Student: The target is a (4Fe-4S)-binding protein from a Syntrophobacterales bacterium: MKGSDFCLLVTEPTPFGLNDLKLAVEMVRKLGVPLGVLINCSDIGDRKVWQYCEIEKIPLLMEIPFERRIAVAYSKGVPLVEEIPEYRKRFQDLYCHMENKVREKSE

The starting binder is a nanobody: EVQLVESGGGLVQPGGSLRLSCVGSGRMSDYSYMGWYRQAPGQEPEFLARIFNVGDIRYADSVKGRFTISRDLAKSTVYLQMDYLKPEDTAVYYCNAQEFLEGDPAWGQGTQVTVSS

Where does it sit?

Tutor: Against the target's K57–E63 stretch and the helix carrying R90, D93, L94, H97, M98 and K101. Numbering is sequential along each chain, not an antibody scheme. Every structure and effect on binding here comes from computation, not experiment.

Student: In CDR1, binder S32 hydrogen-bonds to the backbone of target L60. Does S32→A make the association less stable?

Tutor: Yes, predicted association becomes less stable. No reliable pose emerges, so the cause is unclear.

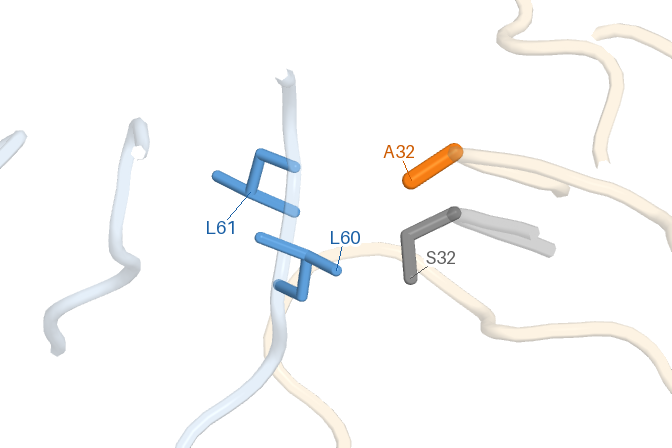
S32→A near target L60 and L61, with the old side chain gray, the new orange and target residues blue. In every panel, a dashed line is a polar contact in that particular model; some don't hold up in repeat predictions, and the text doesn't count them.

Student: In CDR2, N53 hydrogen-bonds to target H97, and V54 rests against target M62, R90, D93 and L94. What affinity change is expected for N53→V + V54→R?

Tutor: A large predicted decrease. This mutant cannot be placed confidently, and neither change can be singled out.

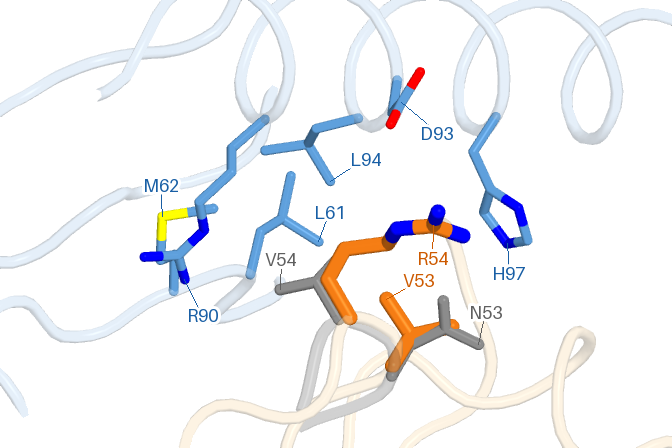
N53→V + V54→R near target R90, D93, L94 and H97.

Student: Binder S29 grazes target H97. Does S29→D lose or gain affinity?

Tutor: Neither, as modelled. Aspartate lies more fully against H97 without benefit, so the start remains the running best.

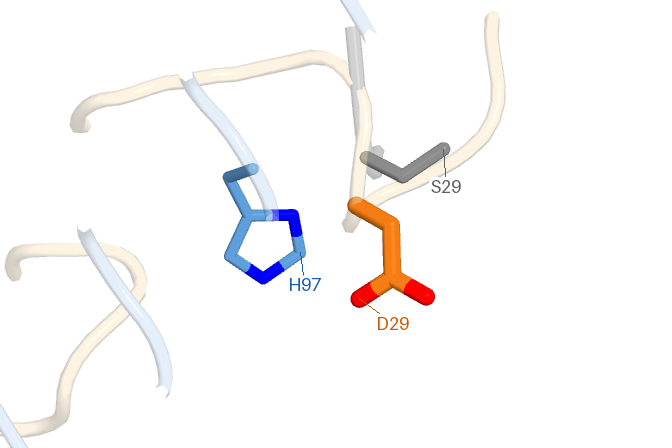
S29→D beside target H97.

Student: Binder D56 forms a salt bridge with target R90. How should D56→T affect complex formation?

Tutor: It is predicted to be disfavoured. The pose is uncertain, but neutral threonine cannot keep that charge pair, a likely cost.

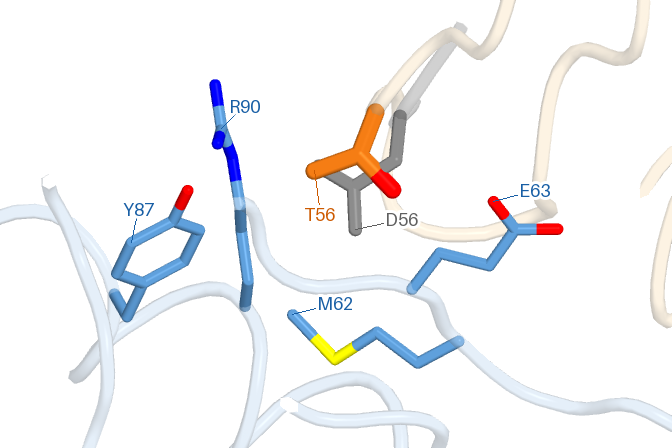
D56→T near target E63 and R90.

Student: In CDR3, F100 contacts target L61, H97, M98 and K101. Is binding worse or better with F100→L?

Tutor: Better, in the prediction, making this the running best. Leucine keeps H97 and M98, while binder S29 settles against target H97 and binder N53 against target L94. A smaller hydrophobic residue may let neighbouring loops approach the helix.

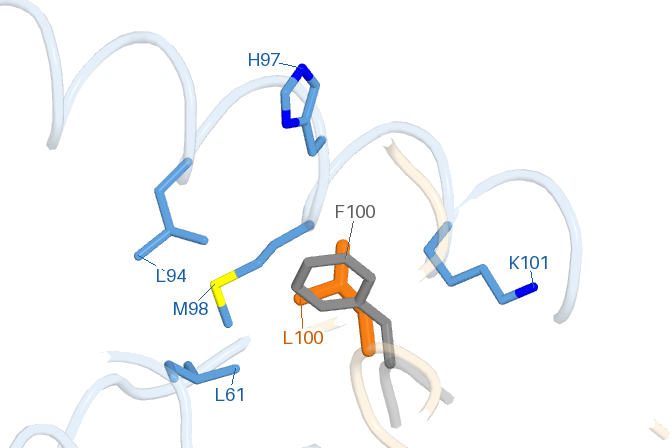
F100→L near target L61, H97, M98 and K101.

Student: Binder V54 now touches target R90, D93 and L94. Does V54→R alone destabilize the association?

Tutor: Yes, it is predicted to be much less stable, with no dependable pose to show why.

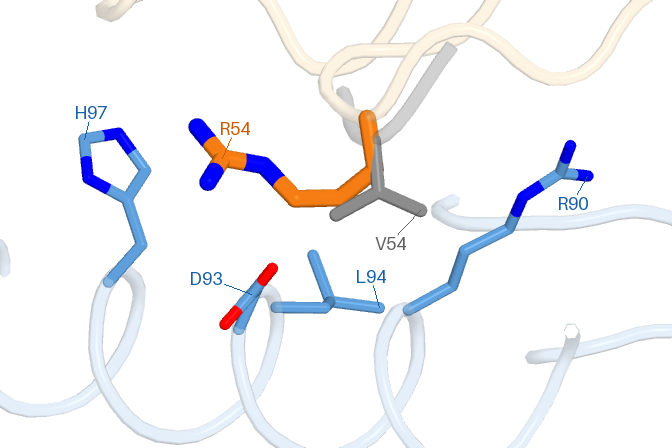
V54→R near target R90, D93, L94 and H97.

Student: Binder S32 still bonds to target L60's backbone and also touches target L61. What affinity change is expected from S32→A now?

Tutor: A predicted increase, so it joins F100→L in the running best. Alanine only brushes target P59, L60 and L61. However, binder G103 gains a backbone hydrogen bond with target K57, and binder E102 switches its salt bridge from target K105 to target R29. The earlier alanine mutant differs only at binder position 100, so the two positions appear coupled.

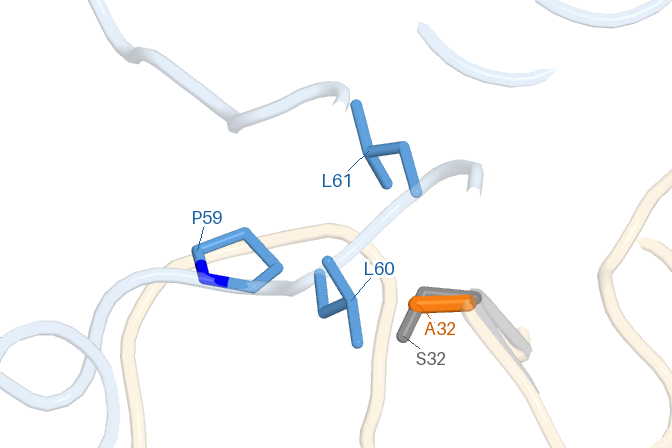
S32→A near target P59, L60 and L61.

Student: Does V54→K, replacing the valine against target R90, D93 and L94, lose or gain affinity?

Tutor: It loses much of its predicted affinity and has no trustworthy pose. Lysine may fit poorly where compact valine sits in this design.

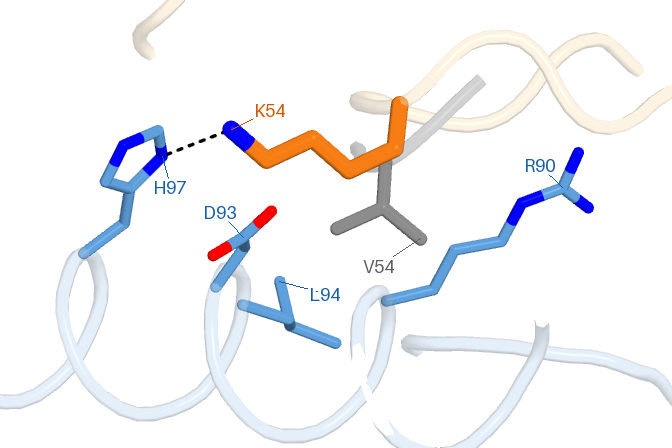
V54→K near target R90, D93 and L94.

Student: Binder R27 pairs with target E104, and binder L100 touches target H97, M98 and K101. Predict the effect of R27→W + L100→F on complex formation.

Tutor: It is predicted to be strongly disfavoured. Tryptophan finds no lasting contact. Phenylalanine adds target L61 and L94, but binder S29 and N53 lose the packing gained with leucine. The lost salt bridge, the added bulk or both could be responsible.

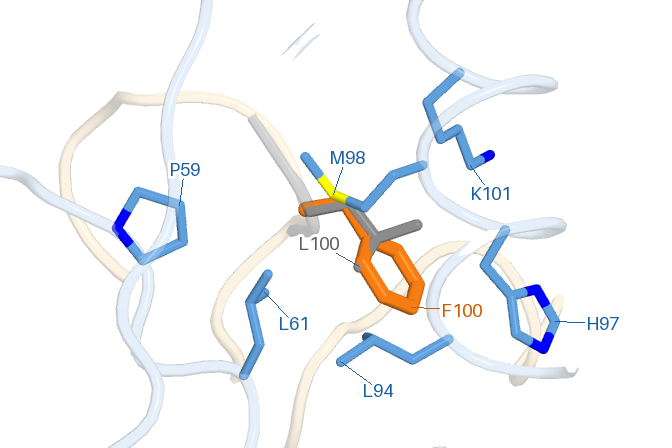
L100→F near target L61, L94, H97 and M98.

Student: Binder S29 lies against target H97, and binder E99 forms a salt bridge with target K101. Is binding worse or better with S29→V + E99→D?

Tutor: Far worse, as computed. Both contacts survive, but binder N53 loses its packing against H97, and binder Q98 its hydrogen bond to target L60's backbone. Either the branched valine or the shorter acid might shift the loops.

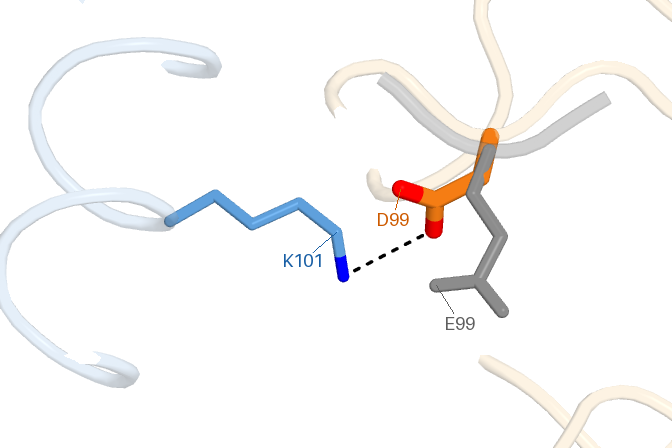
E99→D beside target K101.

Student: Does S29→P, at that same contact with target H97, make the association less stable?

Tutor: Yes, far less stable in the model. Proline still touches H97, but despite gains elsewhere, CDR2 loses packing against target R90, L94 and H97. Its rigid backbone may alter how the binder sits.

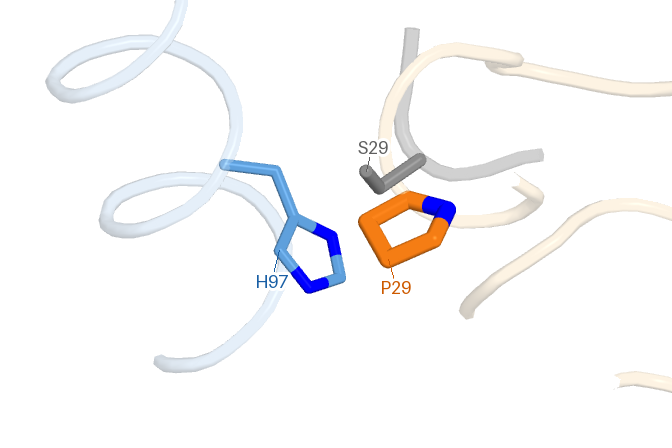
S29→P beside target H97.

Student: What affinity change is expected if V54→E puts an acid against target R90, D93 and L94?

Tutor: A large predicted decrease, without a reliable pose. Both charges have fared badly here, so simple repulsion seems an incomplete explanation.

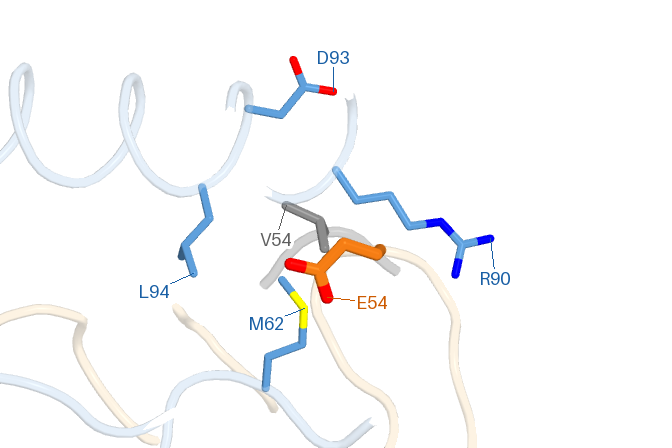
V54→E near target M62, R90, D93 and L94.

Student: Binder A32 lightly touches target P59, L60 and L61. Does A32→R lose or gain affinity?

Tutor: It loses predicted affinity heavily. Its placement is uncertain, but there is probably too little room for arginine.

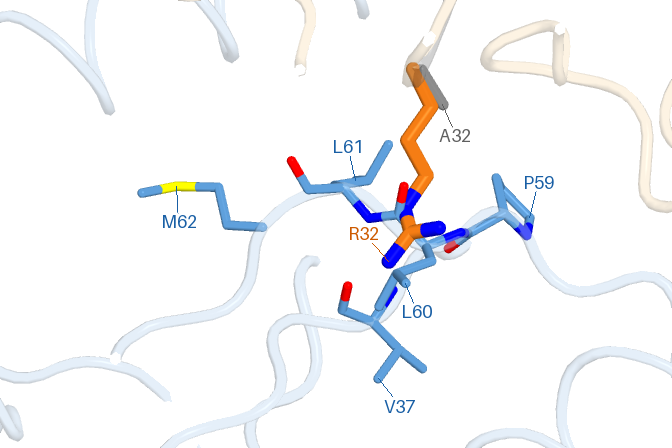
A32→R laid onto the earlier design's pose, near target P59, L60 and L61.

Student: Binder V54 still meets target R90, D93 and L94, while P105 in CDR3 has no persistent contact. How should V54→R + P105→V affect complex formation?

Tutor: It is predicted to be favoured, and both changes enter the running best. Arginine forms a salt bridge with target D93, hydrogen-bonds to target H97 and lies against L94. The new valine reaches target E54, and binder S29 gains hydrogen bonds with target H97 and K101. Arginine's earlier failures suggest it needs binder V105, A32 or both, but no mutant isolates P105→V.

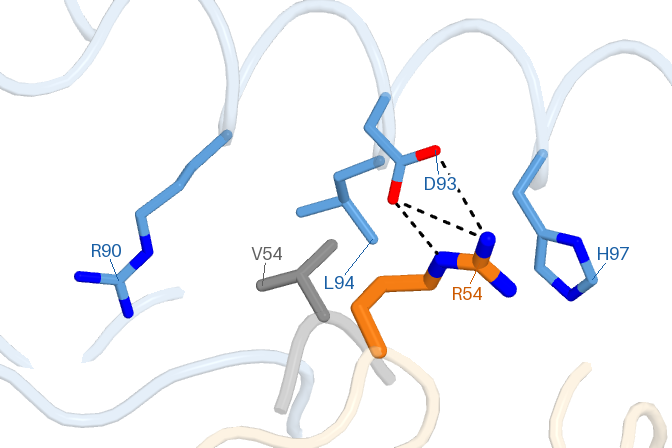
V54→R near target R90, D93, L94 and H97.

Student: With binder S29 now bonded to target H97 and K101, is binding worse or better with S29→D?

Tutor: Neither; predicted binding is about the same, and serine stays. Aspartate bonds to H97 and forms a salt bridge with K101, perhaps just trading one polar interaction for another.

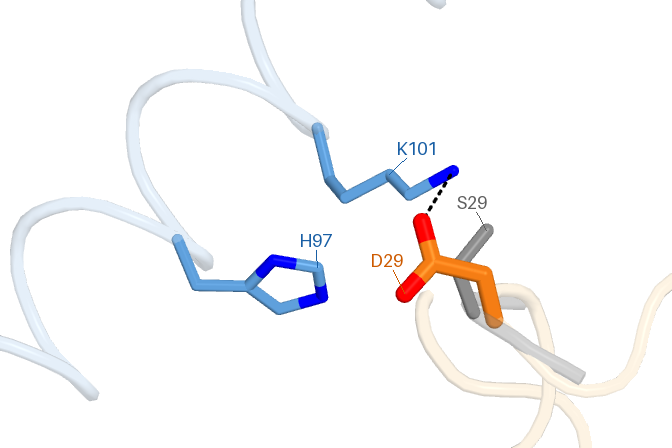
S29→D near target H97 and K101.

Student: Binder R54 engages target D93, L94 and H97, and binder G103 skims target K57. Does R54→L + G103→S destabilize the association?

Tutor: Yes, predicted stability falls sharply. Leucine touches target R90, D93 and L94 without arginine's polar bonds, and binder S29 loses its hydrogen bonds. The new serine still only skims K57. The lost bonds may explain it, though replacing a flexible glycine could also matter.

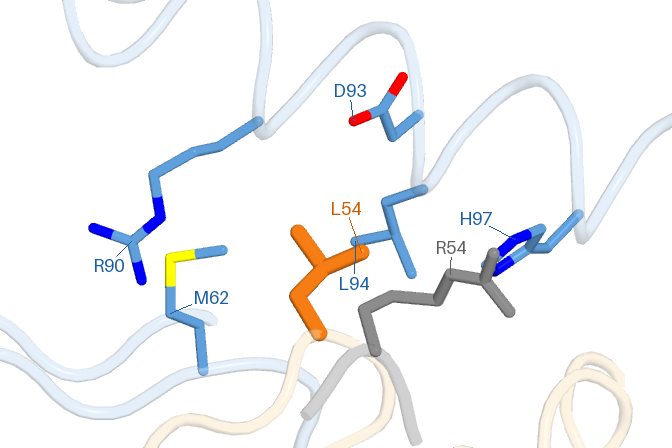
R54→L near target R90, D93, L94 and H97.

Student: What affinity change is expected from R54→S alone, at those same arginine contacts?

Tutor: A predicted decrease. Serine makes no steady contact, and binder A32 and R58 lose target P59 and P65, respectively. Arginine's reach and polar bonds seem useful in this setting.

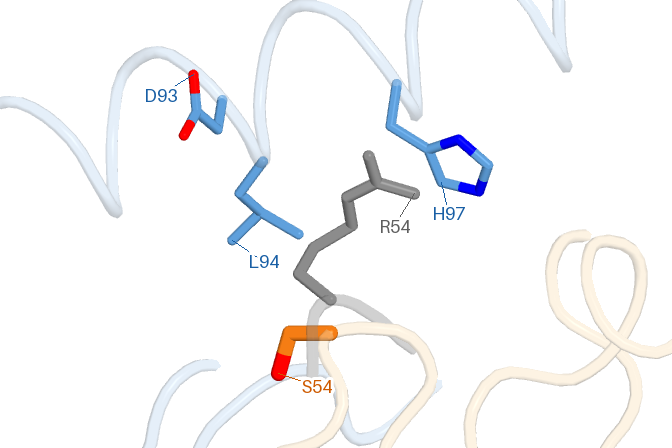
R54→S near target D93, L94 and H97.

Student: Which design is best overall?

Tutor: The one carrying S32→A + V54→R + F100→L + P105→V: EVQLVESGGGLVQPGGSLRLSCVGSGRMSDYAYMGWYRQAPGQEPEFLARIFNRGDIRYADSVKGRFTISRDLAKSTVYLQMDYLKPEDTAVYYCNAQELLEGDVAWGQGTQVTVSS

Its predicted binding is far better than the start's, with moderate confidence in the modelled interface.

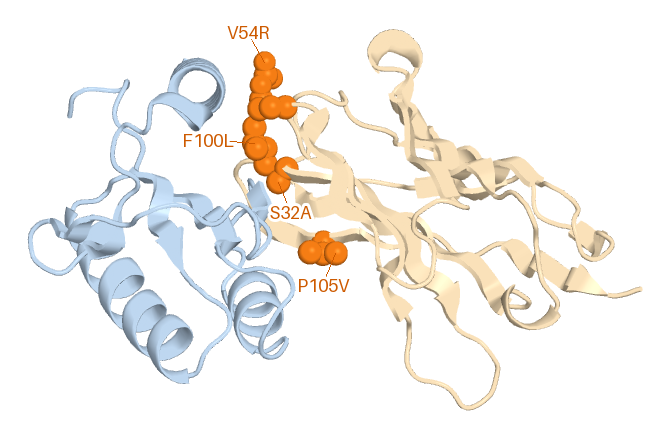
The final complex, target pale blue and binder pale orange, with side chains that differ from the start as orange spheres.

Student: What does this target want from a binder?

Tutor: The predictions favour aromatic packing along target L60–E63, supplied by binder Y33 and F52, with binder Q98 hydrogen-bonding to the target backbone. Salt bridges surround this: binder D56, D30, R50 and D104 pair with target R90, K101, E63 and K57, respectively.

At binder position 100, they favour leucine over phenylalanine and, alongside it, a small alanine at 32. Arginine at 54, reaching target D93 and H97, is favoured with binder V105 and A32 present. Binder position 29 accepts serine or aspartate.

They argue against proline at 29, arginine at 32, threonine at 56, and a charged residue introduced alone in place of V54. Since one change can help or hurt depending on the rest of the binder, each needs judging in the design that will carry it.